# Fitting a nanobody to an ACT domain

A surface that mixes greasy side chains with charges and exposed backbone poses a chemical problem: a binder must cover the nonpolar parts while repaying each polar group for the water it displaces. Here that surface is a patch of strands and loops on an ACT domain-containing protein from Campylobacterales, and the binder is a nanobody.

Target sequence: PKGRMILFKNTDVPGVIGDVGQILARHHVNIADFRLGRDKSGLALAVIIVDNDVSDIVLRELDALEASIFVKYVIL

Starting nanobody: DVQLVESGGGLVQAGGSLRVSCAASGRIPRNYVVGWFRQAPGKEREFVAAILWFNGKAYYADSVKGRFTISRDSAKNTVYLQMNSLKPEDTAVYYCAAFRLSEDYTVSSESSYSYWGQGTQVTVSS

Structure prediction before any mutation:
């Protein structure tokens, strides 16, 4: 990819993935692939491959989630 | 922002136990860490223990491991430090502190912590 991915470090609490989906859907961002892994402290990293460009407002909404540790947007 | 108030300090004989508490002014967000530091007279403030709010995972300084237990009550937004087998060298002002998790965090580093309580004195007599 290819090419556009969101890196979302989070506390992996119930509902967090649903919140991500709702934010992306509201901004018409299509998810191509979604992978979630955990580290030894119990924190989760979501790697979300998207088909559309992601605006700063989307990134800010994701980072505003209580579960958020950080959000990064990477184009490869 | 988080306001922290410690309580429960006092005088205790060596070998005894004491529990100190840290009450937050409101709900502690899940992406926060709450910890305890202590400062003895003439010494630098040192890490004692910390707890990740969302899952309760605890961390301890080597000097207190096995004697101190950190725990939390999410409903009361309160963190406890149960101190057992106290020694005179545990005498210090104990500070509650908190910070929001970030990409590069270290629970034992004083510089990670953004919010600090006023401290509570614990004195262990020989």
């Amino acid at each position: 990819p290819k090419g556009r991915m969101i890196l979302f470090k989070n506390t992996d609490v119930p509902g967090v993935i649903g919140d991500v989906g709702q934010i992306l859907a509201r901004h018409h961002v299509n998810i191509a692939d979604f992978r979630l892994g955990r580290d030894k402290s119990g924190l989760a990293l979501a790697v979300i491959i998207v088909d559309n460009d992601v605006s700063d407002i989307v990134l800010r909404e994701l980072d505003a989630l209580e579960a958020s540790i950080f959000v990064k947007y990477v184009i490869l | 922002d988080v306001q922290l108030v410690e309580s429960g300090g006092g005088l205790v004989q060596a070998g005894g136990s004491l529990r100190v508490s840290c009450a937050a002014s409101g709900r502690i967000p899940r992406n926060y860490v709450v910890g305890w530091f202590r400062q003895a007279p003439g010494k630098e403030r040192e890490f004692v223990a910390a707890i990740l709010w969302f899952n309760g995972k605890a961390y301890y300084a080597d000097s207190v491991k096995g004697r101190f237990t950190i725990s939390r009550d999410s409903a009361k937004n309160t963190v406890y430090l149960q101190m057992n087998s106290l020694k005179p060298e545990d005498t210090a002002v104990y500070y509650c502190a908190a910070f929001r998790l970030s990409e590069d965090y270290t629970v034992s580093s004083e510089s990670s912590y953004s919010y600090w309580g006023q401290g509570t004195q614990v004195t262990v007599s020989s």

Numbering runs sequentially along each chain, not by an antibody scheme. All structures and binding changes here are computed, and none has been confirmed by measurement. Substitutions are always in the nanobody, and each mutant is built on and compared with the working design, the best so far.

1. Arg100 to Val with Glu103 to Asp, both in CDR3, is predicted to weaken binding greatly. Arg100 normally pairs with target Asp63 and hydrogen-bonds to the Ser68 backbone, while Glu103 lies against Phe70 and pairs with Lys72. Valine removes one charge and aspartate shortens the other's reach, but the mutant cannot be placed reliably.

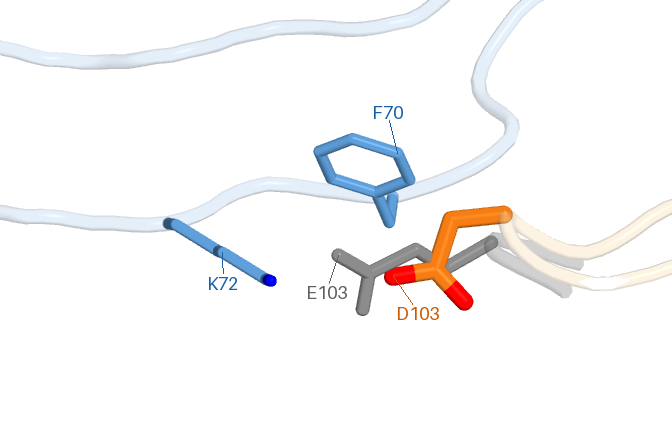
Glu103 to Asp near Phe70 and Lys72, with the old side chain gray, the new one orange and target residues blue. These views use one predicted model apiece and draw its polar contacts as dashes; some don't hold up in repeat predictions, and the text doesn't count them.

2. Phe54 to Leu in CDR2 and Leu101 to Ile are together expected to hurt badly. Phe54 covers target Thr11, Gly42 and Leu43, and Leu101 touches Leu43 and Ile69. Both replacements stay hydrophobic, so shape may matter, though no dependable complex emerges.

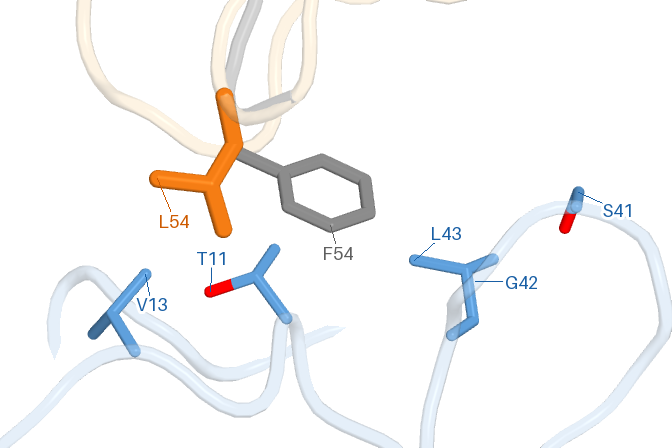
Phe54 to Leu, overlaid on the earlier pose, near target Thr11, Gly42 and Leu43.

3. Changing Glu103 to His and Glu110 to Asp is computed to be unfavorable. The binding geometry becomes uncertain. Glu110 has no stable target contact to lose, so suspicion falls on histidine, which cannot supply the negative charge facing target Lys72.

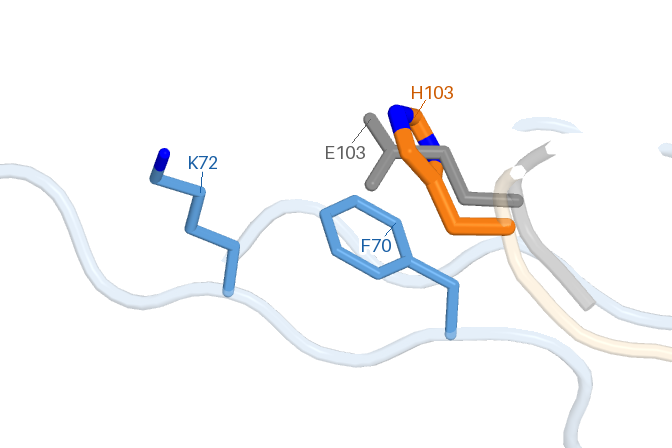
Glu103 to His beside target Phe70 and Lys72.

4. Pro29 to Val in CDR1, paired with Lys57 to Asp in CDR2, is predicted to weaken binding sharply. Pro29 rests on target Glu66, while Lys57 touches Ser41 and hydrogen-bonds to the Lys40 backbone. Valine may loosen the loop, and aspartate cannot donate that bond, but the model settles on no clear arrangement.

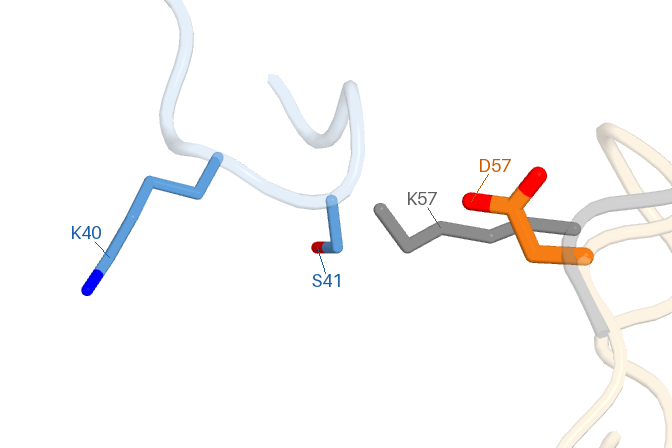
Lys57 to Asp beside target Lys40 and Ser41.

5. Leu52 to Tyr in CDR2 is predicted to strengthen binding. Leucine only grazes target Ser41, whereas tyrosine packs against it and forms a hydrogen bond, apparently filling unused space. The nanobody's Phe54 also reaches Val13 and its Tyr59 bonds to Ser41, although Tyr105 leaves Leu43. This mutant becomes the working design.

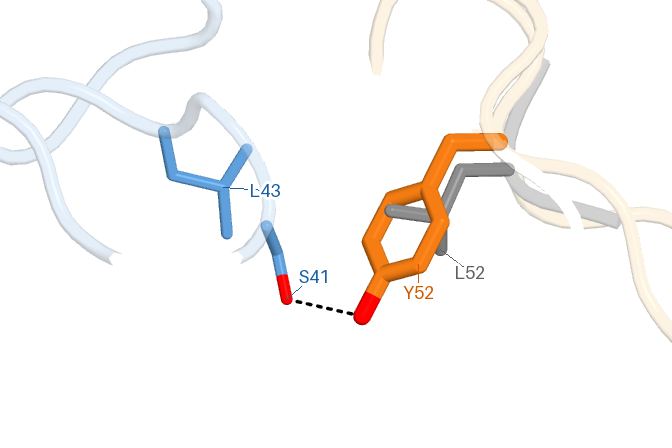
Leu52 to Tyr beside target Ser41 and Leu43.

6. Asn31 to Gly with Tyr52 to Asn is computed to be highly unfavorable. Glycine has no side chain to replace Asn31's hydrogen bonds to the backbone of target Glu66 and Ser68, and asparagine lacks the ring that covers Ser41. Either could explain why the complex is no longer predicted with confidence.

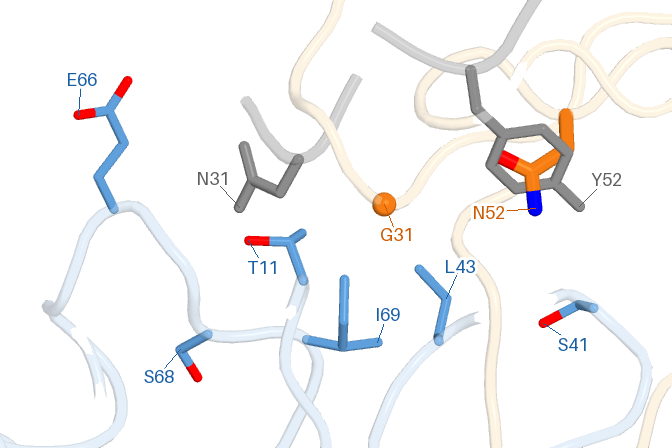
Asn31 to Gly and Tyr52 to Asn, with target Ser41, Glu66 and Ser68.

7. Replacing Pro29 with Arg and Leu101 with Val is expected to hurt considerably. The original residues sit against target Glu66 and Ile69, respectively. Arginine might seem a natural partner for glutamate, but it gives up proline's rigidity, and valine may fall short of Ile69. The mutant's placement is too doubtful to tell.

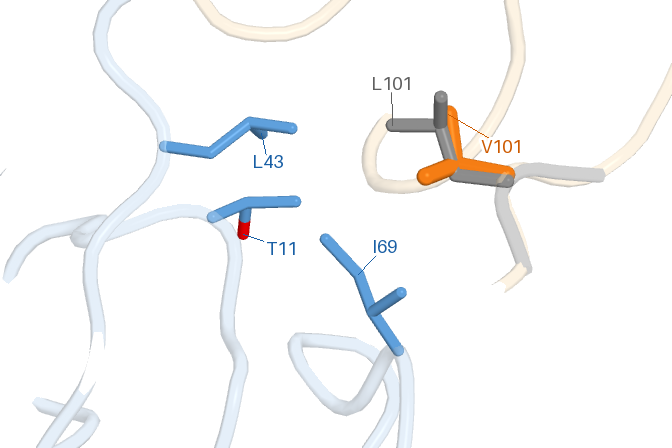
Leu101 to Val, overlaid on the earlier pose, near target Leu43 and Ile69.

8. Asp104 to Tyr in CDR3 is predicted to leave binding about the same. Aspartate makes no lasting contact and tyrosine merely brushes target Lys72, so the ring probably buries little surface. The working design keeps Asp104.

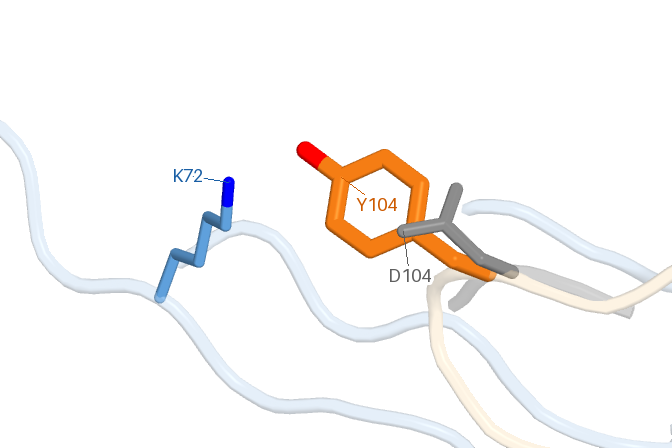
Asp104 to Tyr near target Lys72.

9. Tyr52 to Pro plus Tyr59 to Arg is predicted to weaken binding. Both tyrosines hydrogen-bond to target Ser41, and neither replacement holds a contact. The nanobody's Arg30 and Lys57 also lose hydrogen bonds, and its Phe54 shifts from Val13 toward Ser41. Gains elsewhere, including a salt bridge from Arg100 to target Asp63, seem not to compensate.

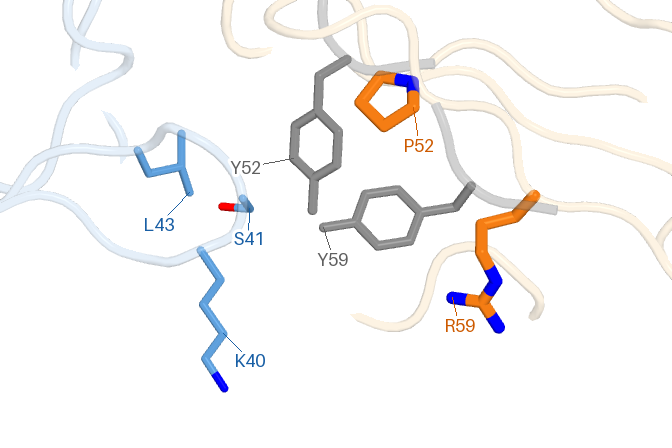
Tyr52 to Pro and Tyr59 to Arg around target Lys40, Ser41 and Leu43.

10. Arg30 to Ser together with Lys57 to Tyr is expected to help. Serine gives up arginine's packing on target Val13 and Glu66, but keeps the backbone hydrogen bond to Glu66 and adds a bond to Thr11. Tyr57 trades lysine's hydrogen bond for packing across target Lys40 and Ser41, perhaps also easing repulsion between the lysines. Either could be responsible, and both enter the working design.

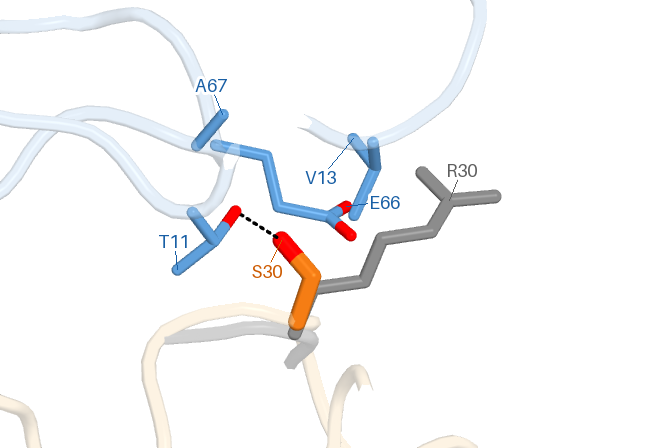
Arg30 to Ser among target Thr11, Val13 and Glu66.

11. For Tyr52 to Ser with Ser114 to Asn, the computed effect is unfavorable. Tyr52 by now packs against both Ser41 and Leu43 of the target, and serine holds neither. Position 114 stays off the interface, so the missing ring is the likelier cause. The nanobody's Ser30 also loses its bond to Glu66, while Arg100 gains one to Ser68.

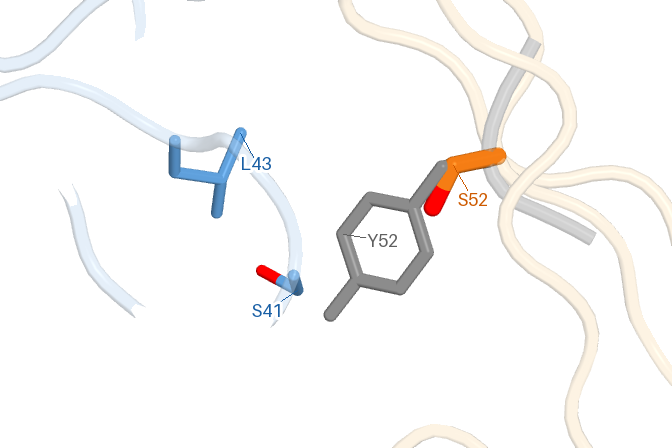
Tyr52 to Ser near target Ser41 and Leu43.

12. Phe54 to Trp and Tyr57 to Phe are jointly predicted to weaken binding severely. Phe54 fits among target Thr11, Val13, Gly42 and Leu43, where tryptophan may be too bulky. Phe57 drops the hydroxyl from the ring lying over Lys40 and Ser41. Without a trustworthy structure, these explanations remain guesses.

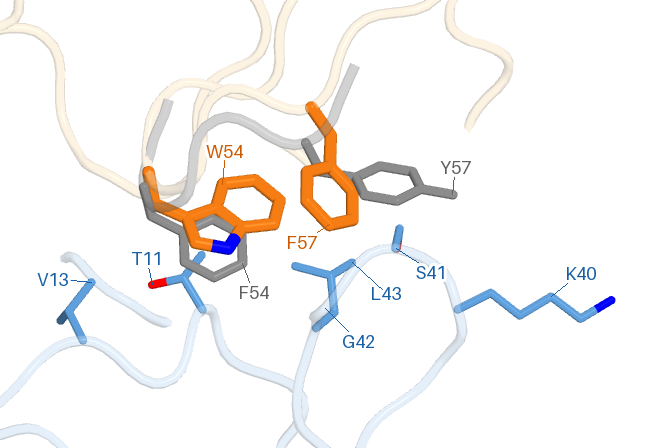
Phe54 to Trp and Tyr57 to Phe, with target Thr11, Val13 and Lys40 through Leu43.

13. Ser30 to Asn with Asn31 to Tyr is expected to hurt a great deal. Asn30 only skims target Thr11, Val13 and Glu66, losing both of serine's hydrogen bonds. Tyr31 leans on Glu66 but forfeits the bonds to the Glu66 and Ser68 backbone, and the nanobody's Pro29 loses its contact too. Bulk seems a poor substitute for well-placed polar groups here.

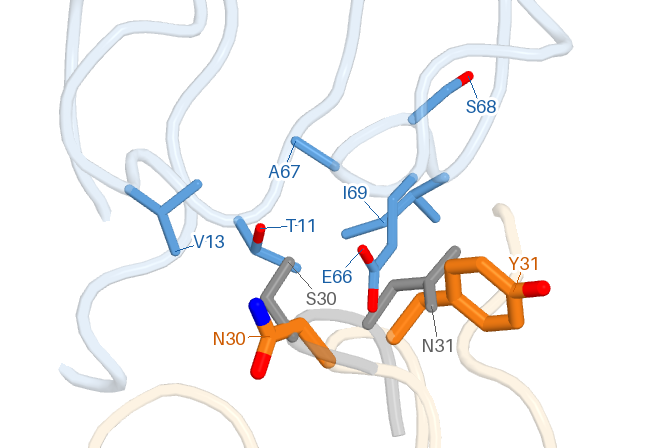
Ser30 to Asn and Asn31 to Tyr beside target Thr11, Val13, Glu66 and Ser68.

14. Arg27 to Gly in CDR1, combined with Tyr52 to Asn, is computed to be unfavorable. Glycine removes a salt bridge to target Glu66, and Asn52 leaves Leu43 and hardly reaches Ser41. Both losses plausibly count, despite new contacts from the nanobody's Arg100 to Ser68 and Glu103 to Lys72.

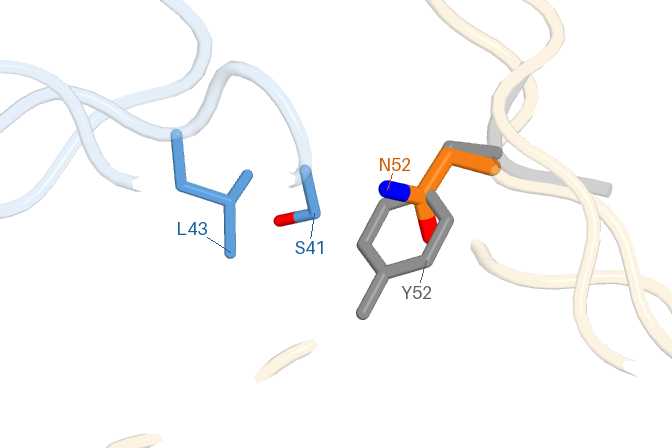
Tyr52 to Asn near target Ser41 and Leu43.

15. Returning Tyr52 to Leu while changing Tyr57 to Thr is predicted to weaken binding. Two rings that cover target Lys40, Ser41 and Leu43 give way to side chains that just graze Ser41, which suggests that this loop needs broad cover. The nanobody's Ser30 also loses its bond to Glu66, though Arg100 finds the Asp63 backbone.

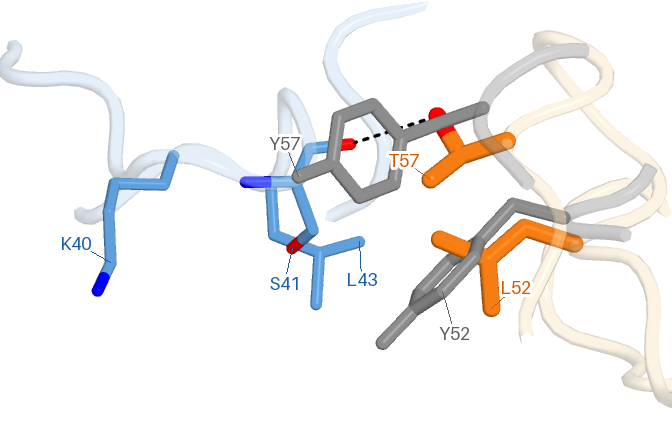
Tyr52 to Leu and Tyr57 to Thr around target Lys40, Ser41 and Leu43.

16. Tyr52 to Phe with Glu103 to Asn is computed to be strongly unfavorable. Phe52 preserves the packing on target Ser41 and Leu43. Asn103 still touches Phe70 but, being neutral, loses the salt bridge to Lys72. That points to the charge, although the missing hydroxyl at 52 could contribute.

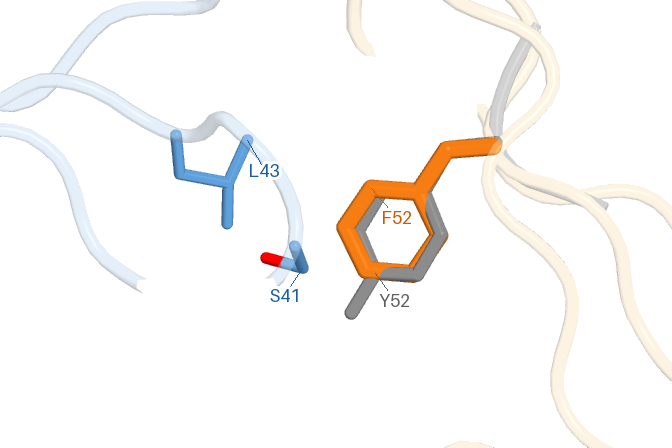
Tyr52 to Phe against target Ser41 and Leu43.

17. Val33 to Ala in CDR1 and Arg100 to Lys are together predicted to strengthen binding. Position 33 has no regular target contact either way. Arg100 by now only brushes target Asp63 and Ser68, and lysine engages neither. The nanobody's Asn31 gains packing on Glu66, but the contacts do not really explain the result. Both substitutions are carried forward.

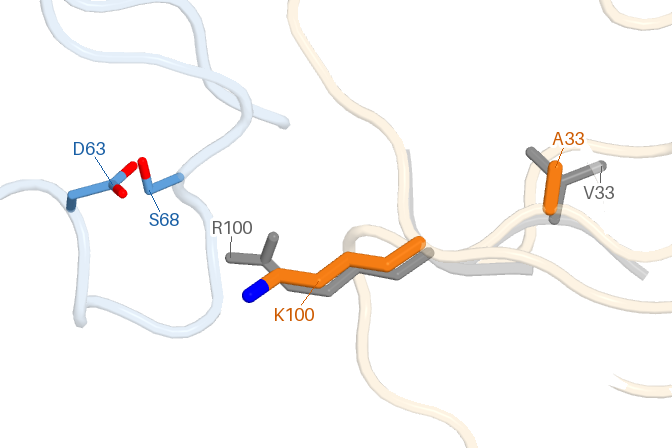
Arg100 to Lys and Val33 to Ala, with target Asp63 and Ser68.

18. Pro29 to Ile with Glu103 to Asp is expected to hurt substantially. Ile29 still touches target Glu66, yet the nanobody's Ser30 loses its bond to that residue and Asn31 its packing. Asp103 keeps the Phe70 contact and the Lys72 salt bridge, but no longer packs against the lysine. A disturbed CDR1, a shorter acid, or both may be responsible.

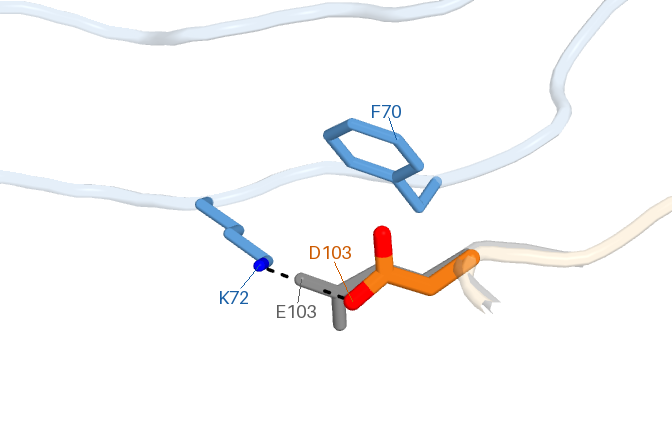
Glu103 to Asp beside target Phe70 and Lys72.

The best design overall is mutant 17, which carries Arg30 to Ser, Val33 to Ala, Leu52 to Tyr, Lys57 to Tyr and Arg100 to Lys. It is predicted to bind far better than the starting nanobody, with a confidently modelled interface.

Final nanobody: DVQLVESGGGLVQAGGSLRVSCAASGRIPSNYAVGWFRQAPGKEREFVAAIYWFNGYAYYADSVKGRFTISRDSAKNTVYLQMNSLKPEDTAVYYCAAFKLSEDYTVSSESSYSYWGQGTQVTVSS

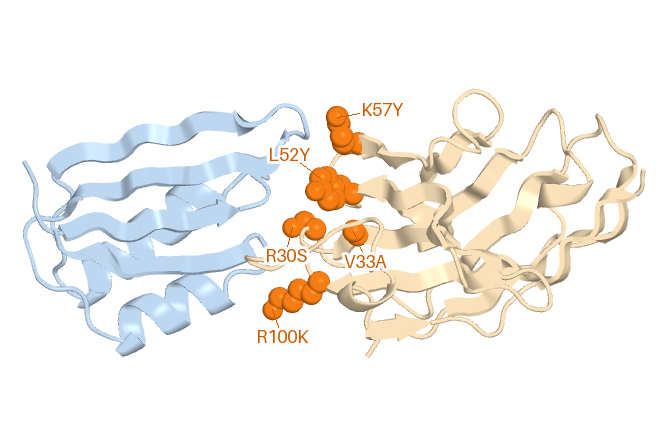
The final complex, with the target pale blue, the nanobody pale orange and side chains that differ from the start as orange spheres.

For this target, the predictions favor aromatic cover from CDR2 over the stretch from Lys40 to Leu43. That means tyrosines at nanobody positions 52 and 57, with Phe54 reaching across to Thr11 and Val13, and Asn55 bonding to the Ser41 backbone. Around target Glu66, they favor a positive Arg27, a rigid Pro29 and small hydrogen-bonding residues at 30 and 31. In CDR3, they favor Leu101 against target Ile69 and a full-length glutamate at 103 spanning Phe70 and Lys72. The starting salt bridge from Arg100 appears dispensable.

The predictions argue against shrinking the rings at 52 and 57, resizing Phe54, shortening or neutralizing Glu103, and replacing Pro29, Asn31 or Leu101. Those warnings come from paired substitutions, so each is tentative, and only Tyr52 has a predicted benefit shown in isolation.